A binder for this site had to cover a strip of hydrophobic side chains bordered by arginines, while also accommodating a polar patch built around a glutamate. The site belonged to the small subunit of bacterial 3-isopropylmalate dehydratase, and the binder was a 63-residue minibinder of two helices joined by a loop.

Target sequence: MPGRLHERGGGPEPSHGVDSMLSGTVTSVFGNDINTDDIIPAMYLIKSDDPEYFATYAFAKFDPDFRNRCLTQQANIIVAGKNFACGSSREQAVYTLQFNRVVCVIAQSFPDIFYRNCLANGLSLITVDDPSGLQMGDHLEIDLDGSVIHNRTRNTRLPFQMKPGDRRTFQAGGMTARVRAHLEEILSRRR

Starting binder: DDDDDDDDDEDIRILKELAKELRELIRHEPDPFRREDFGGLYKELYKLLKELQEQQRRRRRRR

Predicted structure:
């Protein structure tokens, strides 16, 4: 049984049966306008293509303790305000988060290009109007099929809305994984 | 045979949906290498879709 929870391109939870529940701990709470340079400064992008290298320098200027908090947990959740991951398109920001075992970002809004990058790679994004009831240290169970966040620490619920196609893509671990799973399933039945 | 037709209809519907969603990702992807990767996946998907549609047409003609 491997001791690692996360591999490149996949969520930390196994894609066994397209699980409807995401679980994790809120290990970061940010405000508005966290940009992609805050997540992974450009200077680190020219030194390596390795996602583990990017993960090491996650938030290196903005929040140097981010990775240390993430390392304490098997599954991390970020809570943020408006425009999380704004600024330049930077697919490496997604890898940076995933390789720190971030399974979900809950925020008031996301720029379209970041949202598309997360659909491609399988990093779940949840938009909520008011994330203020989700606090550092909270244990969350997120029911993607039921579109509700269960805060197990505070015994509260926070509903959200998500397009069914996006939900299915996130549950599958990204668009590539989703497509391949269906192709393999169909081909296996054709004999 | 009726069960096979029902499966093909659902598979065709799913593949059409996936093709549409994947095409949107490709359209907005600025990196040419990532576009090529998604494009290859799209070709695999589209090939299977056309094979299923042809099989469905053959079954319906045979009655």
């Amino acid at each position: 049984m491997p001791g690692r929870l996360h591999e490149r391109g996949g969520g930390p939870e196994p894609s066994h049966g397209v699980d409807s529940m995401l679980s994790g701990t809120v290990t970061s709470v940010f405000g508005n306008d966290i940009n992609t340079d805050d997540i992974i400064p450009a200077m680190y992008l020219i030194k390596s293509d390795d996602p583990e290298y990017f993960a090491t320098y996650a938030f290196a200027k903005f929040d140097p303790d981010f990775r240390n908090r993430c390392l304490t947990q098997q599954a991390n959740i970020i809570v943020a305000g408006k425009n999380f991951a704004c600024g330049s398109s930077r697919e490496q920001a997604v890898y940076t988060l995933q390789f720190n075992r971030v399974v979900c970002v809950i925020a008031q809004s996301f720029p379209d290009i970041f949202y598309r990058n997360c659909l491609a790679n399988g990093l779940s994004l949840i938009t909520v109007d008011d994330p203020s009831g989700l606090q550092m240290g909270d244990h969350l169970e997120i029911d993607l099929d039921g579109s509700v966040i269960h805060n197990r620490t505070r015994n509260t619920r926070l509903p959200f809305q998500m397009k069914p196609g996006d939900r299915r893509t996130f549950q599958a671990g990204g668009m590539t994984a989703r497509v391949r799973a269906h192709l393999e399933e169909i081909l296996s039945r054709r004999r | 045979d009726d069960d096979d037709d029902d499966d093909d209809d659902e598979d065709i519907r799913i593949l059409k949906e996936l093709a549409k969603e994947l095409r949107e990702l490709i359209r907005h992807e600025p990196d040419p290498f990532r576009r090529e990767d998604f494009g290859g996946l799209y070709k695999e998907l589209y090939k299977l879709l056309k094979e299923l549609q042809e099989q469905q047409r053959r079954r319906r003609r045979r009655r």

Binding was never measured; all structures and outcomes here came from computational prediction.

In the starting model, binder leucines from both helices lay against target Met175, Val179, Ile186 and Leu187. Binder Asp11, Glu21 and Glu44 paired with target Arg189, Arg178 and Arg180, respectively, and the loop faced target Glu91. Each variant was made from the best design up to that point, called the baseline, and compared with it.

When introduced together, D11N and L15A greatly impaired predicted binding. In the first helix, Asn11 still touched target Ile186 but lacked the aspartate's salt bridge to Arg189. Ala15 gave up the leucine's contact with Ile186 and only grazed target His182. Either the missing charge or the smaller hydrophobic surface could have been responsible, and neither mutation was kept.

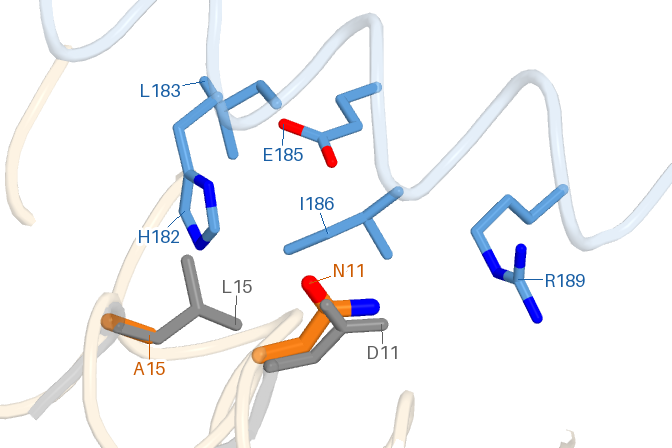
D11N and L15A near target His182, Ile186 and Arg189, with old side chains in gray, new ones in orange and target residues in blue. Here and below, any dashes link polar atoms that lie close in one sampled model; the discussion ignores those that don't recur across predictions.

The D7E variant was modelled to bind about as strongly as the baseline. Asp7, early in the first helix, scarcely reached target Arg189, whereas the longer glutamate formed a salt bridge with it. An ion pair at the edge of an interface competes with water, which may explain why it added so little. Asp7 stayed.

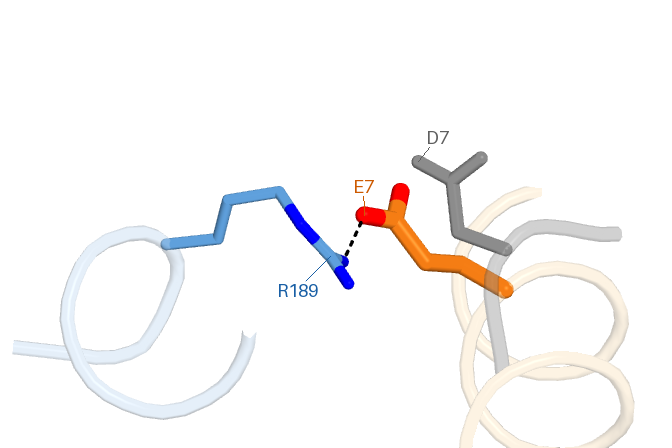
D7E beside target Arg189.

Variant D11E/L52Y was predicted to be strongly affinity-lowering. Glu11 preserved the contacts with target Ile186 and Arg189 and added a hydrogen bond to His182. In the second helix, Tyr52 only brushed target Arg190, against which the leucine had rested. Binder Leu18 also lost target Val179, and Leu48 lost Leu187. The larger side chains may have shifted how the helices sat, though their effects could not be separated. Both were dropped.

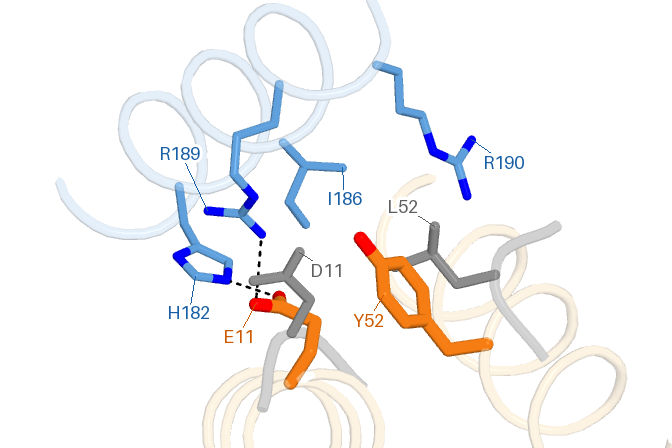
D11E and L52Y with target His182, Ile186, Arg189 and Arg190.

The E21Y/L48Q variant was expected to bind far less tightly than the baseline. Tyr21 exchanged the first helix's Glu21 salt bridge to target Arg178 for a hydrogen bond to Asp166, while still touching Met175. On the second helix, Gln48 met target Leu183 in place of Ile186 and Leu187. The new contacts apparently did not repay the loss of an ion pair and hydrophobic cover, and the baseline stood.

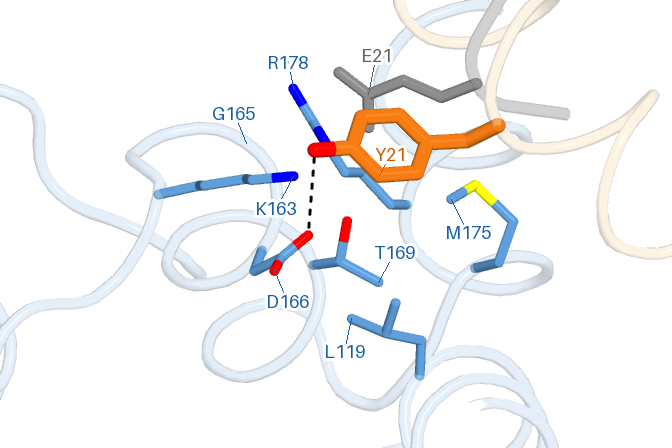
E21Y among target Gly165, Asp166, Met175 and Arg178.

Following D11Q and E51P, the binder was predicted to hold the target much less tightly. No reliable arrangement of the complex emerged, so new contacts could not be read. Glutamine removed the charge that had paired with target Arg189. Binder Glu51 had made no stable target contact, but proline lacks a backbone amide hydrogen and may have disrupted the second helix. The pair was discarded.

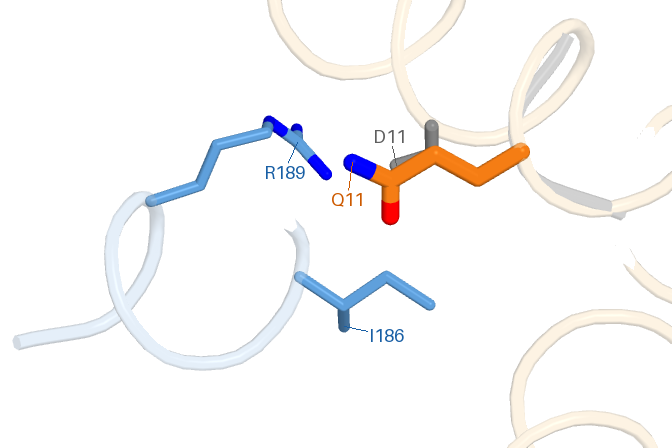
D11Q with target Ile186 and Arg189.

Introduced alone, L45F severely impaired modelled binding and was not retained. Leu45 had sat against target Val179 from the middle of the second helix, and with phenylalanine there the binder could not be placed with confidence. The rigid ring was plausibly too bulky for a space that suited leucine.

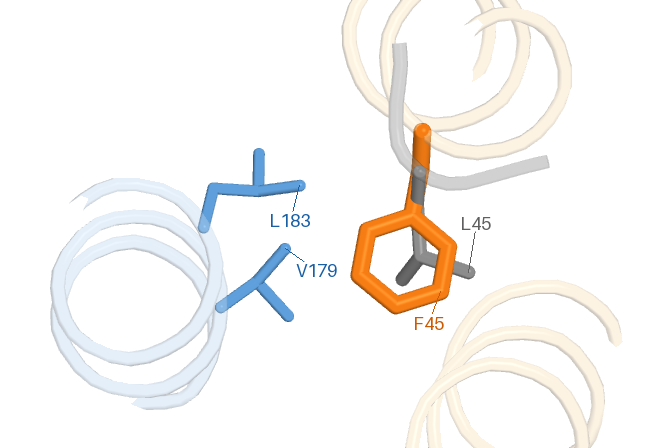
L45F next to target Val179 and Leu183.

The E24D/D31N variant was computed to bind more strongly than the baseline. In the loop, Asp31 had held a negative charge close to target Glu91; the neutral, similarly sized Asn31 lay against that glutamate and hydrogen-bonded to it, although binder Arg34 lost its salt bridge there. Asp24 made only glancing contact with target Arg116, where Glu24 had had no steady partner. Relief of repulsion seemed the likelier cause, but the mutations were not tested apart. Both entered the new baseline.

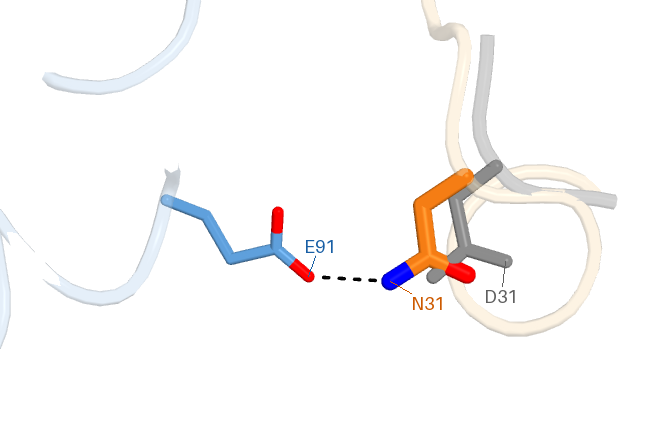
D31N facing target Glu91.

Variant L48D was classed as sharply lowering predicted affinity. Leu48 had covered target Leu183, Ile186 and Leu187, of which aspartate reached only Leu183. A carboxylate is costly to strip of water and gains little from aliphatic neighbours, which probably outweighed the salt bridges that appeared elsewhere. Leucine remained.

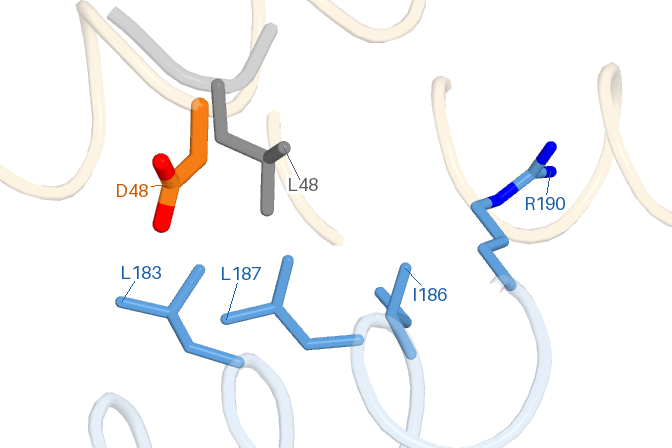
L48D against target Leu183, Ile186, Leu187 and Arg190.

The L41M variant was expected to bind less tightly than the baseline. On the second helix, methionine kept the leucine's contacts with target Thr176 and Val179 but not Arg180, which also lost its salt bridge to binder Glu44. The branched shape of leucine therefore seemed to matter along with its hydrophobicity, and the mutation was set aside.

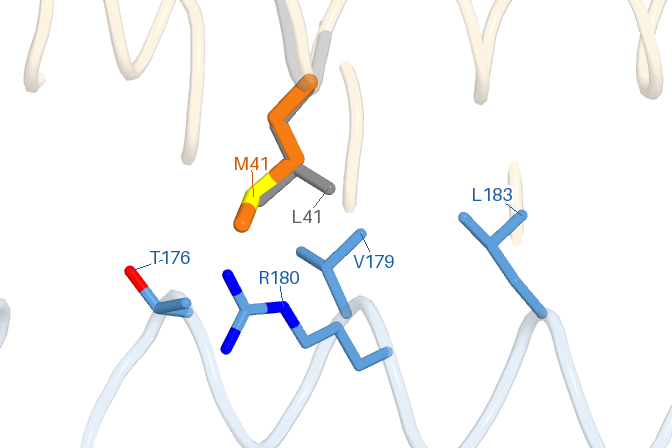
L41M with target Thr176, Val179, Arg180 and Leu183.

Following L41M combined with L45A, computed binding was far weaker than in the baseline. Met41 again missed target Arg180, while Ala45 lost Val179 and only skimmed Leu183. Because L41M alone had cost less, the extra damage pointed to L45A. Together with the phenylalanine result, this suggested that position 45 needed a hydrophobic side chain of intermediate size. Neither mutation was adopted.

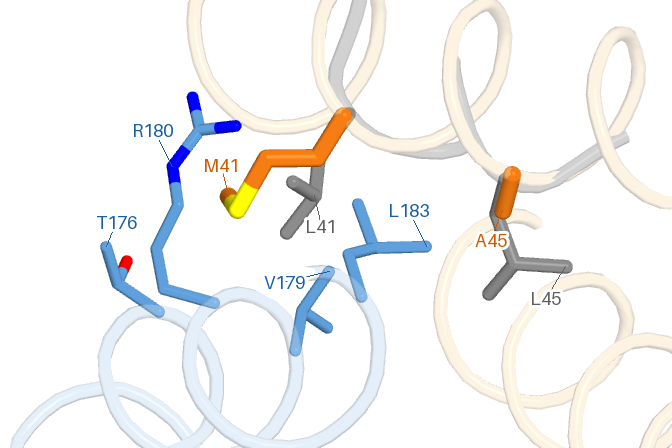
L41M and L45A over target Thr176, Val179, Arg180 and Leu183.

When placed in the baseline, D11T greatly impaired predicted binding and was rejected. Threonine still touched target Ile186 but offered Arg189 a hydrogen bond in place of a salt bridge, and binder Glu44 parted from target Arg180. This single mutation showed that position 11 mattered in its own right. Charge was a plausible reason, though keeping it had not been enough in D11E/L52Y.

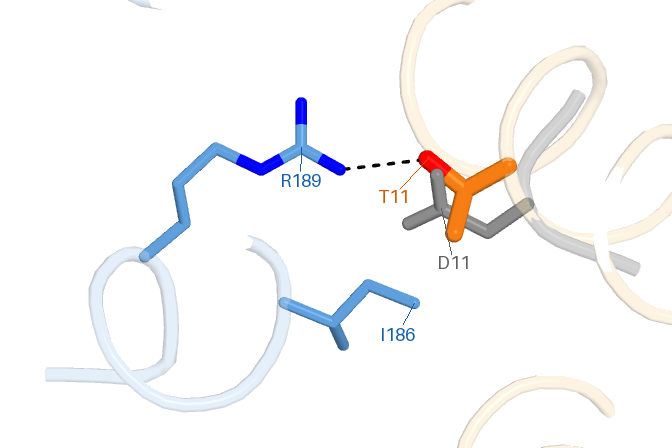
D11T beside target Ile186 and Arg189.

The D7A/R34S variant was modelled to bind less strongly than the baseline. Ala7 lost only a marginal contact with target Arg189. At the start of the second helix, Arg34 had lain along target Glu91 and hydrogen-bonded to Asn117 and Asn121, whereas the short serine bonded only to Glu91. Loss of the arginine's reach was the likelier explanation, although it was not isolated. The baseline was unchanged.

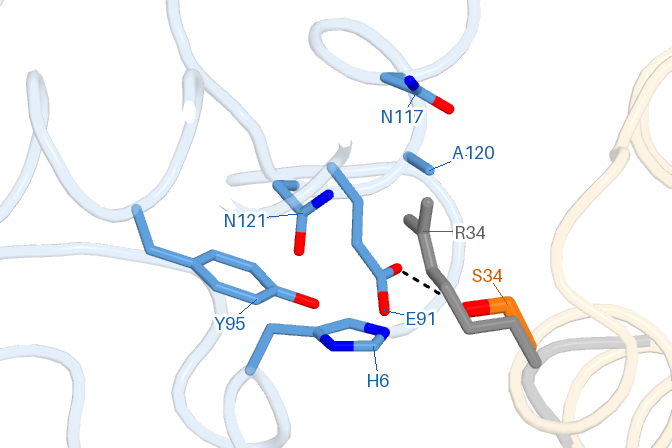
R34S near target Glu91, Tyr95, Asn117 and Asn121.

Variant H28Y/N31M was predicted to be affinity-lowering. At the end of the first helix, Tyr28 kept the histidine's contact with target Arg116 and added Ile113. Met31 rested on target Asn117, giving up the hydrogen bond to Glu91, and binder Arg34 lost its bond to Asn121. Added packing, including binder Phe33 on target Gln92 and Tyr95, apparently did not make up for those polar contacts. Both mutations were left out.

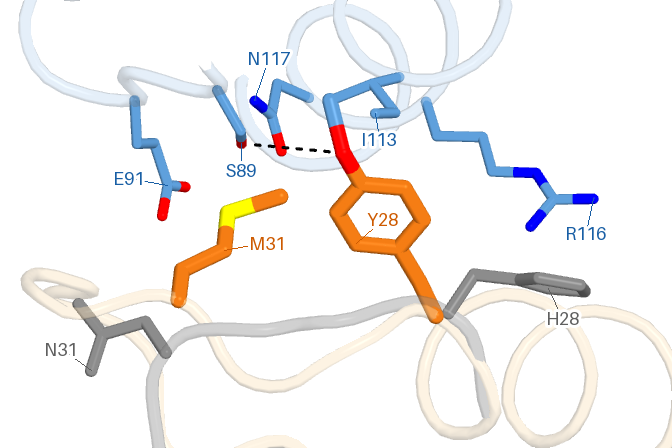
H28Y and N31M with target Glu91, Ile113, Arg116 and Asn117.

The L22K variant was expected to bind much less tightly than the baseline and was not kept. Leu22 in the first helix had only lightly touched target Met175 and Val179, and the lysine variant gave no dependable model of the complex. Such faint contacts did not explain so large an effect; the charge may have disturbed packing between the binder's own helices.

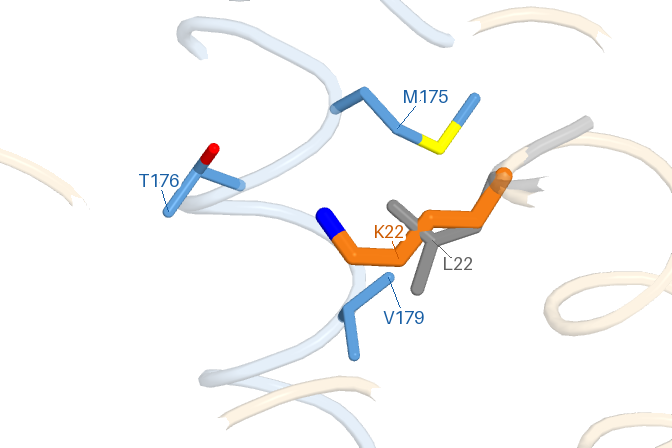
L22K near target Met175, Thr176 and Val179.

Following H28V and L48R, predicted binding became far weaker. Val28 still met target Arg116, as histidine had. Arg48 kept target Leu183 but lost Ile186 and Leu187, and it brought a positive charge close to Arg190. H28V could not be cleared of a role, but the result matched the other polar replacements of Leu48. Neither mutation went forward.

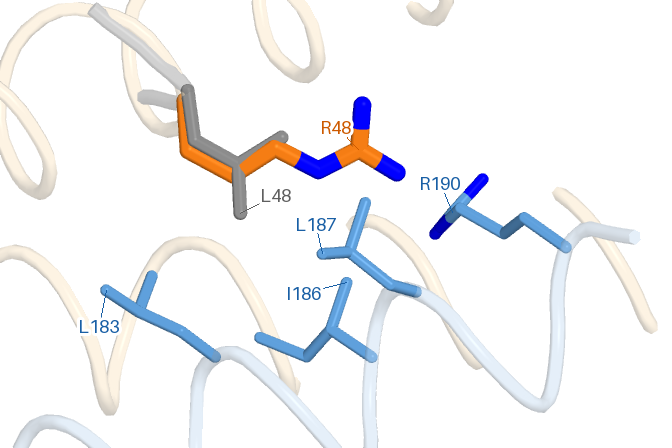
L48R among target Leu183, Ile186, Leu187 and Arg190.

When introduced into the first helix, I14S improved predicted binding. Ile14 had leaned on target His182, and serine hydrogen-bonded to it instead. A small hydroxyl may have suited the polar imidazole better than a hydrocarbon did. Other shifts could also have counted: binder Arg34 regained its salt bridge to target Glu91, while binder Glu17 lost one to Arg178. This variant became the baseline.

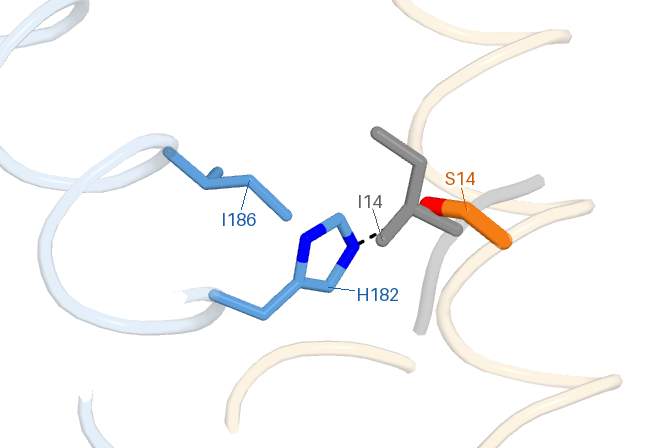
I14S beside target His182 and Ile186.

The D37E variant was computed to bind about as strongly as the baseline. Asp37 in the second helix had no lasting target contact, and glutamate reached far enough to hydrogen-bond to target Thr176. That gain may have been offset by lost packing of binder Arg34 on target Glu91 and of Leu48 on Leu183. Asp37 was retained.

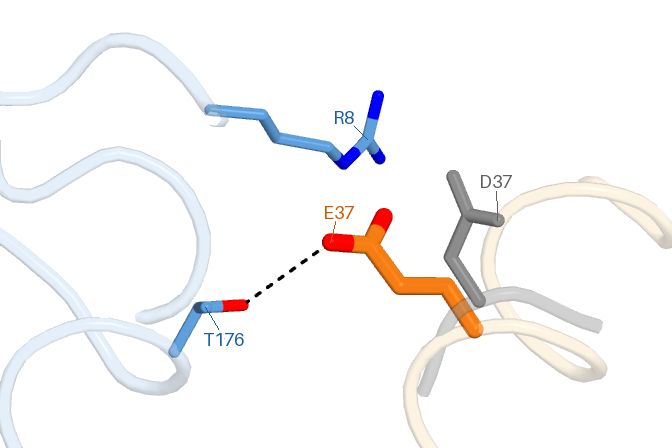
D37E with target Arg8 and Thr176.

Variant N31G was classed as affinity-lowering in the prediction and was not adopted. With no side chain, the loop residue lost its hydrogen bond to target Glu91, and binder Arg34 lost its bond to Asn121. Since glycine is also neutral, asparagine seemed to do more than avoid repulsion, although a more flexible loop could have contributed.

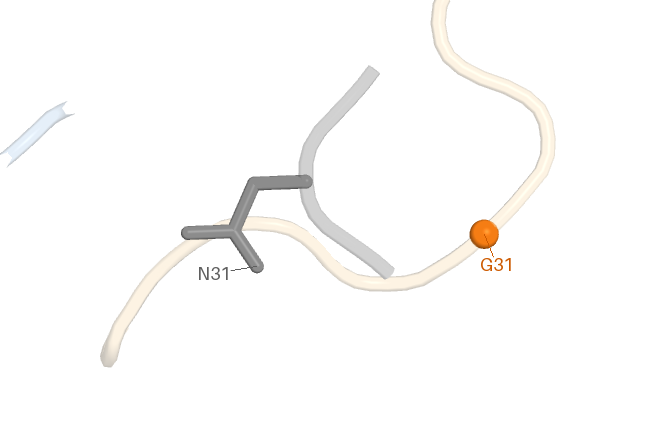
N31G, with the old binder laid onto the new pose and no target residue close enough to be drawn.

The best design overall carried I14S, E24D and D31N, had a confidently modelled interface, and was predicted to bind better than the starting binder.

Final binder: DDDDDDDDDEDIRSLKELAKELRDLIRHEPNPFRREDFGGLYKELYKLLKELQEQQRRRRRRR

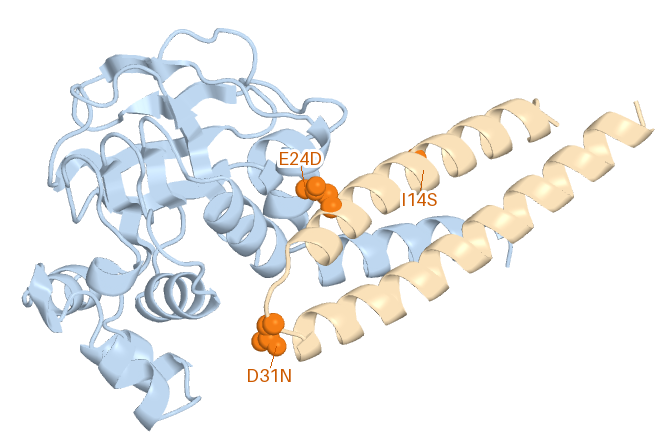
The whole final complex, with the target in pale blue, the binder in pale orange and the side chains changed by I14S, E24D and D31N as orange spheres.

Taken together, the predictions favored leucines over the target's hydrophobic strip: binder Leu41 and Leu45 around Val179, and Leu48 across Leu183, Ile186 and Leu187, with Leu22 close by. Binder Leu15, Leu18, Leu25 and Leu52 extended this face but were never mutated alone. Along the arginine border, the favored design placed acids, most clearly Asp11 against target Arg189 and Arg190, alongside Glu21 at Arg178 and Glu44 at Arg180. At the polar spots the predictions preferred small, neutral hydrogen-bonding partners, Ser14 for target His182 and Asn31 for Glu91, with the long Arg34 spanning Glu91 and Asn121.

The predictions argued against charge at binder positions 22 and 48, a larger or smaller side chain at 45, methionine at 41 and replacement of Asp11. With less certainty, they also disfavored an acid facing target Glu91 and a proline within the second helix. Lengthening an acid at binder position 7 or 37 to make an extra polar contact brought no predicted gain.